Scientist: The target is uS2, a protein of the bacterial small ribosomal subunit. Its sequence is: MATIISMKALLESGVHFGHRTNKWNPSMKPYIFTERNGIHIIDLQQTVKALTAAYNLVRDTVQNGGSVMFVGTKRQAQETIRDEAIRCGMPYVTERWLGGMLTNWSTINKRIQELDRLERMHETGEITRLTKKEGLIIDREIKRLETRLSGVRKMKNVPDLLFIVDVGRESTAVHEANLKNIPILAMVDTNCDPSGVDYVIPCNDDAIRAIKLVVGKIADAVLEGKGMRKDEDMEKELAAESAAAAPRPAPARPRLTVDAEMEEGDLLGESTIAKLAAKDETDSEAEA

The starting design is a 92-residue minibinder: GKMSKEEEQEFYRKLFKELLKKVVKTYKELKKKGKSEKEIQKEIDKVIDKFEEEFIKKYEGEDLEEKIDILDPLSFYLREMAKNGQLEELYQ

A model of the two together, with the target as the first chain:
């Protein structure tokens, strides 16, 4: 259908630069276009296809209420991962992957609760009743915990999808996600092992511009999915109000709004509520 | 002498813009004249050849091997796109 990314943008960002041929992983052979001067060149036609599929996957995951965790501890990726994850409102890991982040989330959550507790001591003024030494120790612990946990602080449950910049660097994250059956979407360069990755985006993983391009598109997909989810929720609210012939126009519950809004010209004679009730009838038609 | 990763990326981006400008300009002119894709491929190869010759002269005696390693993958990819009739994908 429509491409999510142009060949021009991929070429400009240097996405096609692989690593030297002697450092390659043979499992990346299907993604290699050719070799020139001892360096593998990545097949950007496959990159376009993979990135388009990844975009749709991420958008659909978020539309269905799922979350995507952005993982990139490589120095070239840290700022981009943090900034884009914040922009699209998803959890991230940029400083260090903590063992048990997925497989022992309850322990990580306890550390988040401890961070919250220590910060409340500041906000309530309890910190001023401690010695100066005690206050300094608490301030250092707050900083330490915040550095490690800032990206996952608002996370309620493990994510539904991992997005990883460099699978060679993030092997622990890959392992934990596989143990928890969390699908992995990853940027995979020619020297990396794609095994354990469910959705491979073959691309350079060192160039800051290549990282910014790909991560930015994934974050855009998150934002589109959120917009579609908000529009669906609004359609359900309007359909419920029409079906109820509502004599009470002011609901007690304010709606949470996001920037995106879909127009109201919707389905003819259908409501989302009626569709849920009529699952047996299999409206499996692919329209439109 | 050896460029940092960031310097390499910026150098590449400048090369990309310079070479792409010449390739797209030539492609558009030949399309207007109704040239076949094979004729276009041949002329695009000449444009790239000339760019590479000027590049080699410009950087002769200065880390030329490093700079060629940056240019050559781009040149190769653009030649392949011309061969496969894909140059329209470069319009933006």
């Amino acid at each position: 259908m429509a491409t999510i990314i142009s060949m021009k943008a991929l070429l400009e960002s240097g996405v096609h630069f692989g690593h030297r041929t002697n450092k390659w992983n043979p499992s990346m052979k299907p993604y290699i276009f050719t070799e020139r001067n001892g360096i593998h060149i990545i097949d950007l036609q496959q990159t376009v296809k993979a990135l388009t599929a990844a975009y749709n996957l991420v958008r659909d995951t978020v539309q269905n209420g799922g979350s995507v965790m952005f993982v990139g501890t490589k120095r070239q990726a840290q700022e981009t991962i943090r900034d884009e994850a914040i922009r699209c409102g998803m959890p991230y890991v940029t400083e260090r992957w903590l063992g048990g982040m997925l497989t022992n989330w309850s322990t990580i959550n306890k550390r988040i609760q401890e961070l919250d507790r220590l910060e409340r001591m500041h906000e309530t003024g309890e910190i001023t009743r401690l010695t100066k030494k005690e206050g300094l120790i608490i301030d250092r612990e707050i900083k330490r915990l915040e550095t490690r946990l800032s990206g996952v602080r608002k996370m309620k449950n493990v994510p539904d999808l991992l997005f990883i910049v460099d699978v060679g660097r993030e092997s622990t994250a890959v392992h934990e996600a596989n143990l928890k059956n969390i699908p992995i979407l990853a940027m995979v360069d020619t020297n990396c092992d794609p095994s354990g990755v469910d959705y491979v985006i073959p691309c350079n993983d060192d160039a800051i511009r290549a990282i910014k391009l790909v991560v930015g598109k994934i974050a855009d997909a998150v934002l589109e999915g959120k917009g579609m989810r908000k529009d669906e929720d609004m359609e359900k609210e309007l359909a419920a109000e029409s079906a109820a012939a509502a004599p009470r126009p002011a609901p007690a519950r304010p709606r949470l709004t996001v920037d995106a809004e879909m127009e109201e010209g919707d389905l003819l004679g259908e409501s989302t509520i009626a569709k849920l009730a009529a699952k047996d009838e299999t409206d499996s038609e692919a329209e439109a | 002498g050896k460029m940092s990763k960031e310097e390499e990326q910026e150098f590449y981006r400048k090369l990309f813009k310079e070479l792409l400008k010449k390739v797209v300009k030539t492609y558009k002119e030949l399309k207007k004249k109704g040239k076949s894709e094979k004729e276009i491929q041949k002329e695009i190869d000449k444009v790239i050849d000339k760019f590479e010759e000027e590049f080699i002269k410009k950087y002769e005696g200065e880390d030329l091997e490093e700079k060629i390693d940056i240019l050559d993958p781009l040149s190769f990819y653009l030649r392949e796109m011309a061969k496969n009739g894909q140059l329209e994908e470069l319009y933006q």

Where does it sit?

Colleague: Binder helices 1 and 3 cover a largely hydrophobic target patch around L11, F17, F33 and I41, bordered by charged residues such as K8, R36 and R209. No binder here has been made or tested; structures and binding effects alike are predicted.

Scientist: Mutations are always in the binder, and the template is the best design so far, initially this one. Categorise the predicted effect of R13→N + F76→H.

Colleague: Strongly affinity-reducing. Binder R13 lies against target R209, and binder F76 against target F33, T34 and R36. The variant has no reliable placement, so its contacts are unknown. Polar histidine may suit that surface poorly, but either mutation could be responsible.

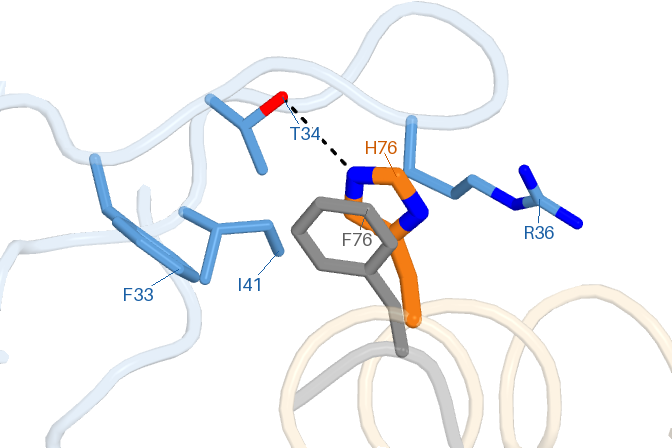
F76→H beside target F33, T34, R36 and I41, with the old side chain gray, the new orange and target residues blue. The close-ups each come from a single predicted structure, whose polar contacts are dashed; only those that persist from model to model count as bonds in the text.

Scientist: Is the E10→Y + R13→E variant predicted to bind more strongly?

Colleague: No, more weakly. Binder E13 replaces a like-charge pairing with a salt bridge to target R209, which looks favorable. However, Y10 loses the glutamate's slight contact with that arginine, and binder Q9 shifts from target A207 toward S13 and R209. The contacts don't clearly explain the decline.

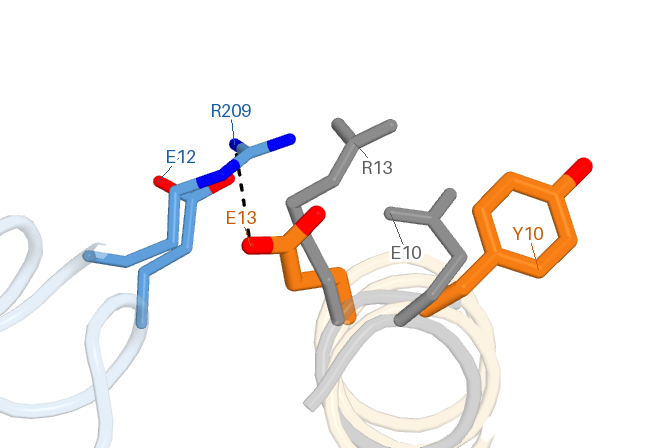
R13→E and E10→Y with target E12 and R209.

Scientist: How does Y12→T + F16→K rank against the template?

Colleague: Far below it in predicted binding, with no dependable pose. Both original helix 1 rings rest on target L11 and E12, and the tyrosine hydrogen-bonds to the L11 backbone. A short threonine and a charged lysine probably cannot replace that cover.

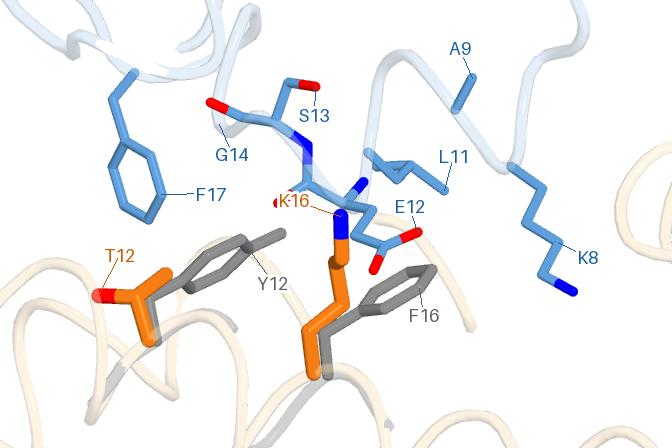
Y12→T and F16→K overlaid on the template's pose, near target K8, L11, E12 and F17.

Scientist: Your verdict on Q9→W + P73→G: a help, a hindrance or neither?

Colleague: A predicted hindrance. Binder W9 keeps the contact with target A207 and adds G14 and F17. In helix 3, G73 gives up proline's packing against target F17 and I41, only grazing H16 and F17. Tryptophan's wider reach doesn't yield a net gain, though the two effects can't be separated.

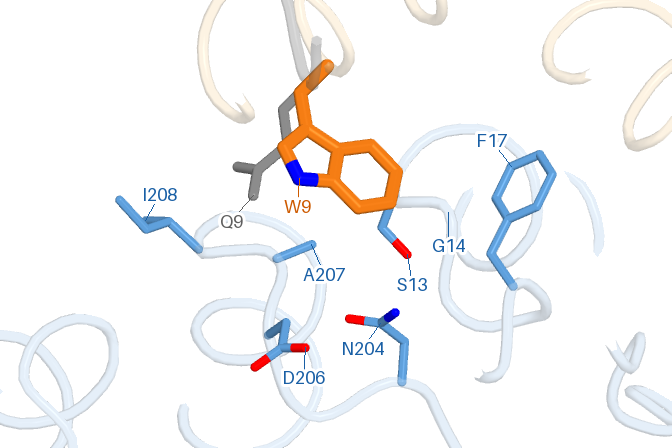
Q9→W among target G14, F17, D206 and A207.

Scientist: Compared with the template, does L20→F + L78→Q improve binding?

Colleague: No, predicted binding falls sharply, and no convincing pose emerges. Binder L20 rests on target K8, while L78 hardly reaches target L11. Glutamine might disturb the binder's own packing, or phenylalanine might crowd the interface, but both are guesses.

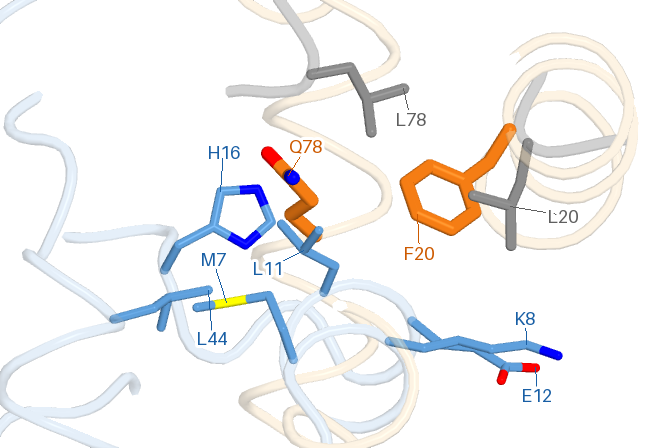
L20→F and L78→Q overlaid on the template's pose, near target M7, K8 and L11.

Scientist: How would you categorise K5→H + E89→Y?

Colleague: Affinity-reducing, by prediction. Binder K5 forms a salt bridge with target D206, whereas the shorter, mostly neutral histidine finds no lasting partner. In helix 4, Y89 settles on target M7, which glutamate only brushes. That gain may not cover the lost charge pair.

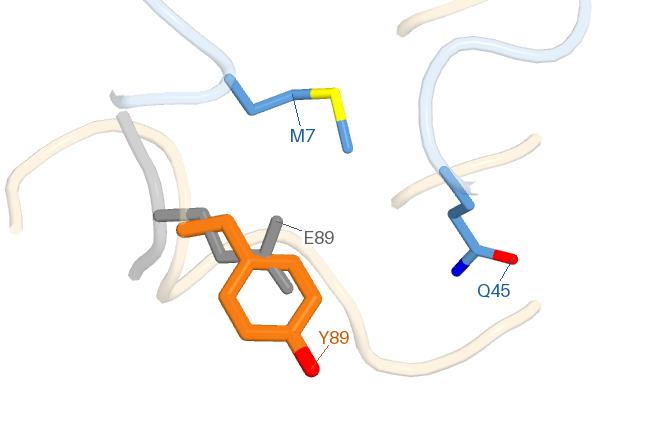
E89→Y beside target M7 and Q45.

Scientist: Is R13→H + I70→L expected to bind more strongly?

Colleague: Yes, and it becomes the template. Binder H13 keeps the contact with target R209 without arginine's repulsion, and also meets target E12. L70, like isoleucine, only skims target F17. Binder D69 gains a salt bridge to target R20, while the bridge from binder K5 and the packing of binder Y12 on target H16 disappear. Histidine is the likelier contributor, though it isn't isolated.

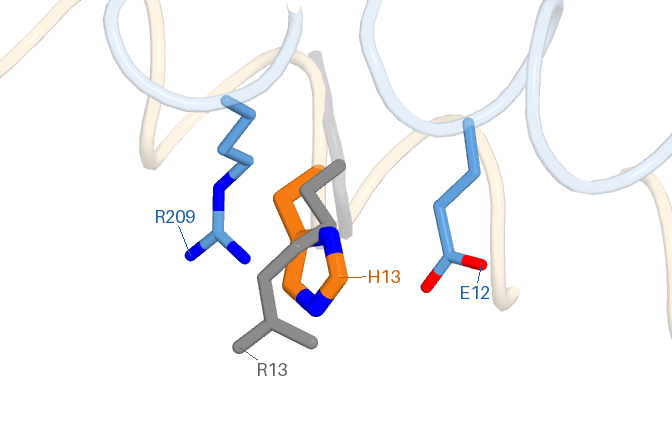
R13→H with target E12 and R209.

Scientist: Where does Q9→I + D69→L rank?

Colleague: Below the template in modelled binding. Binder Q9 hydrogen-bonds to the backbone of target I208; isoleucine just leans on I208 and R209. Binder L69 loses the bridge to target R20 and loosens its contact with I39. These positions may prefer polar side chains.

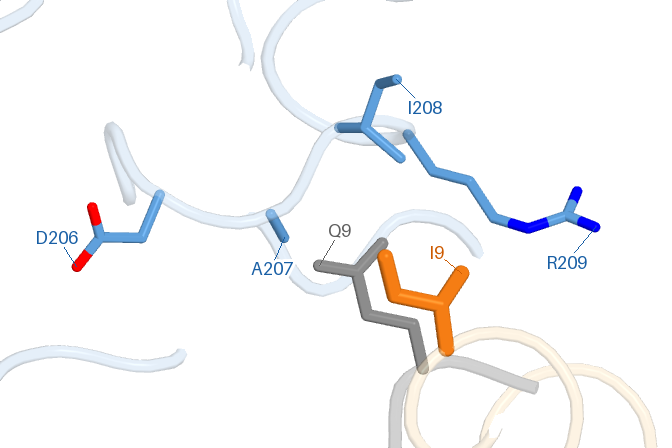
Q9→I beside target D206, A207, I208 and R209.

Scientist: Does Y12→H + F76→L help or hinder?

Colleague: It is predicted to hinder. Binder H12 retains tyrosine's contacts with target L11, E12 and F17, while L76 keeps target F33 and R36 but loses T34. Binder D69 also switches from target R20 to N37. The smaller side chains plausibly fill the site less well.

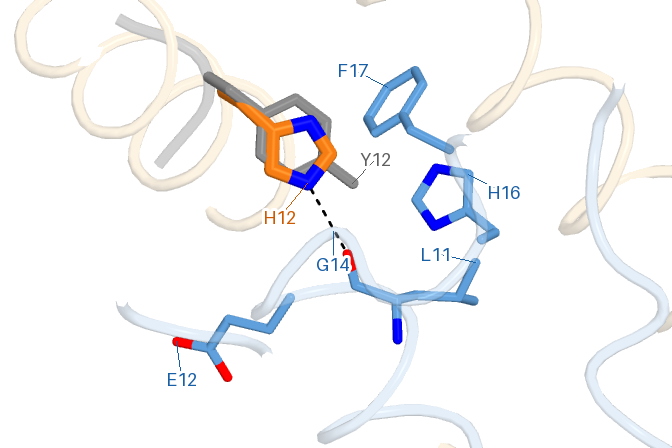
Y12→H among target L11, E12, G14, H16 and F17.

Scientist: Does Q9→D + D69→N improve on the template?

Colleague: Yes, predicted binding improves, and both mutations carry forward. Binder D9 trades glutamine's contacts with target A207 and I208 for a salt bridge and backbone hydrogen bonds with R209. Binder N69 stays on target I39 without the R20 bridge, so that bridge seems dispensable. Binder K5 regains target D206, and binder E6 pairs with target R75 and touches I208. This suggests a better anchored helix 1.

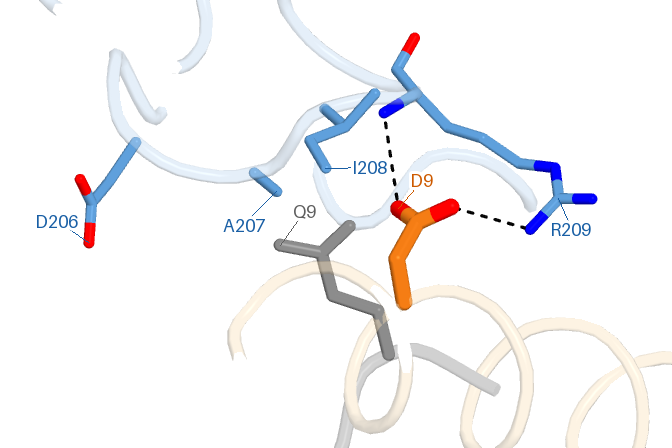
Q9→D beside target D206, A207, I208 and R209.

Scientist: Categorise F76→Q + E89→W.

Colleague: Strongly affinity-reducing in the prediction. Binder F76 spans target F33, T34, R36 and I41, but glutamine keeps only R36. W89 adds packing on target M7 and Q45, apparently too little to offset the lost hydrophobic contact.

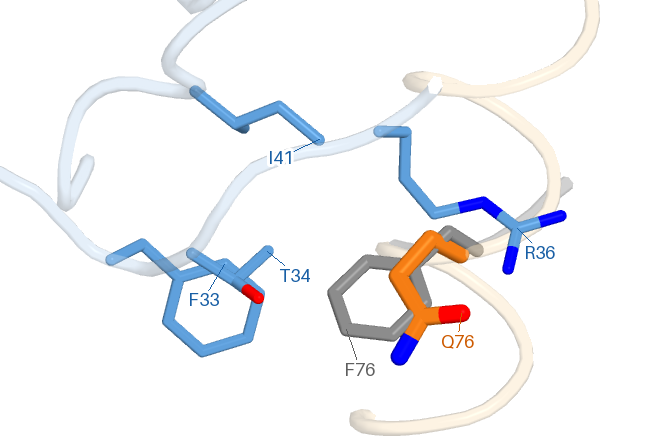
F76→Q with target F33, T34, R36 and I41.

Scientist: Is Y77→W + E89→V predicted to bind more strongly?

Colleague: No, much more weakly. Binder Y77 nestles among target L11, H16, F33, I41 and L44, hydrogen-bonding to the backbone of I42 and L44. Tryptophan keeps the packing and adds target D43, but loses both bonds. Since V89 surrenders only faint contacts with target M7 and K8, the missing hydroxyl is the likelier cause.

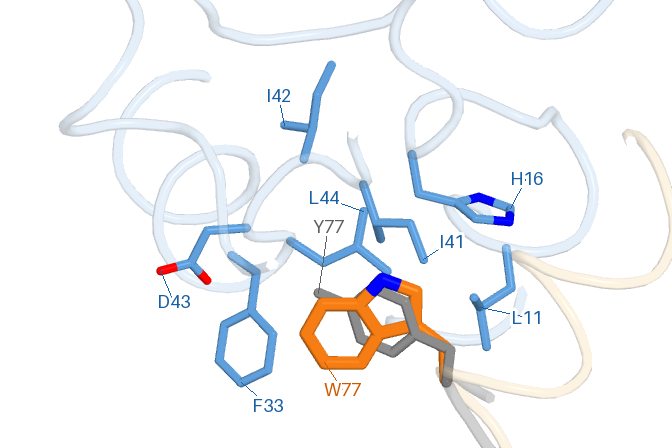
Y77→W among target L11, H16, F33, I41, I42 and L44.

Scientist: How should D9→E + H13→E + D72→S be ranked?

Colleague: Far below the template in predicted binding. Binder E9 and E13 both bridge to target R209, but E13 puts a negative charge beside target E12. Binder S72 loses aspartate's salt bridge to target R36 and hydrogen bond to N37. The bridges from binder E6 and E10, to target R75 and R209 respectively, also vanish. Several losses could share the blame.

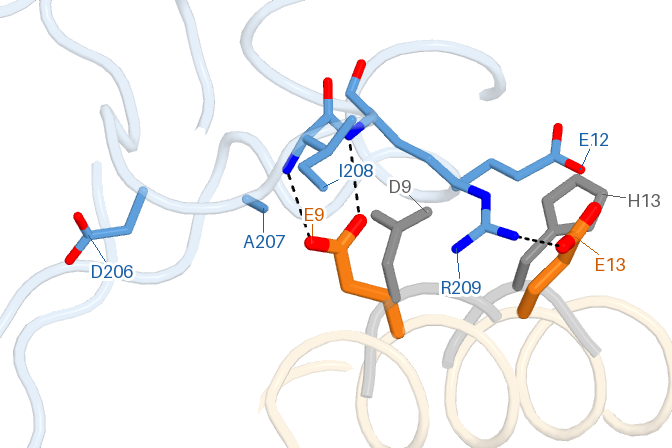
D9→E and H13→E near target E12, I208 and R209.

Scientist: And your verdict on L20→H + P73→G + Q92→D?

Colleague: A predicted help, so all three stay. Binder H20 rests on target K8 as leucine does, and terminal D92 turns glutamine's glancing contact with that lysine into a salt bridge. Binder G73 exchanges packing on target F17 and I41 for a backbone hydrogen bond to H16, possible because glycine has the amide hydrogen proline lacks. P73→G also appears in a weaker variant, so its value may depend on context.

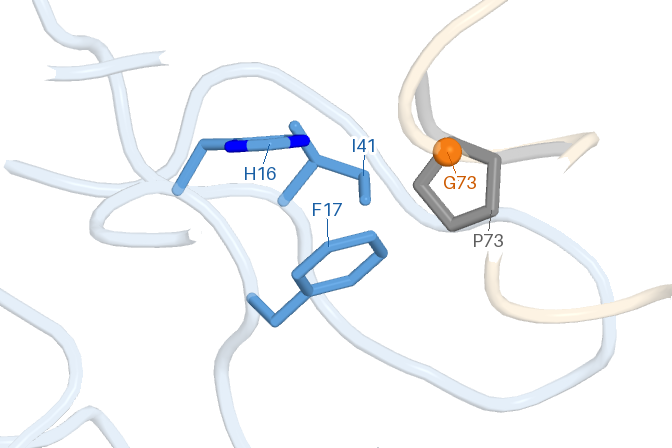
P73→G beside target H16, F17 and I41.

Scientist: Which design is best overall?

Colleague: That one, with a confidently modelled interface and far better predicted binding than the start. It carries Q9→D + R13→H + L20→H + D69→N + I70→L + P73→G + Q92→D: GKMSKEEEDEFYHKLFKELHKKVVKTYKELKKKGKSEKEIQKEIDKVIDKFEEEFIKKYEGEDLEEKINLLDGLSFYLREMAKNGQLEELYD

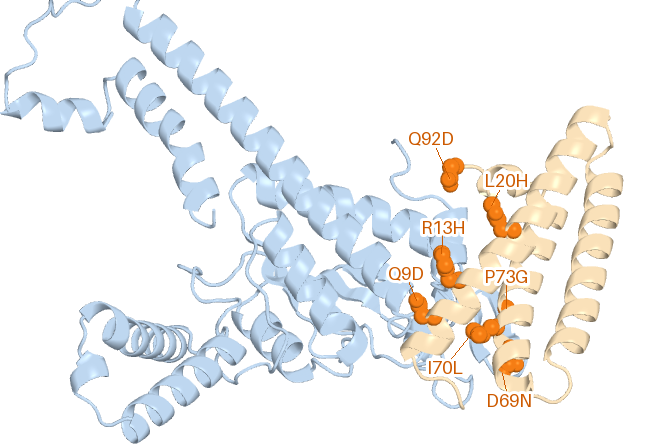
The final complex, target pale blue and binder pale orange, with side chains that differ from the start as orange spheres.

Scientist: What does this target want from a binder?

Colleague: The predictions favor an aromatic center: binder Y12 and F16 over target L11 and E12, F76 over target F33, and Y77 with its hydroxyl reaching the target backbone. Around it they favor matched charges: binder D9 and E10 for target R209, E6 for R75, K5 for D206, D72 for R36 and D92 for K8. Histidine suits binder position 13, between oppositely charged target residues.

They argue against shrinking the central rings, swapping binder Y77 for tryptophan, placing large hydrophobic residues at binder position 9, or putting either charge at position 13. Because the mutations come in groups, each single-position preference remains an inference.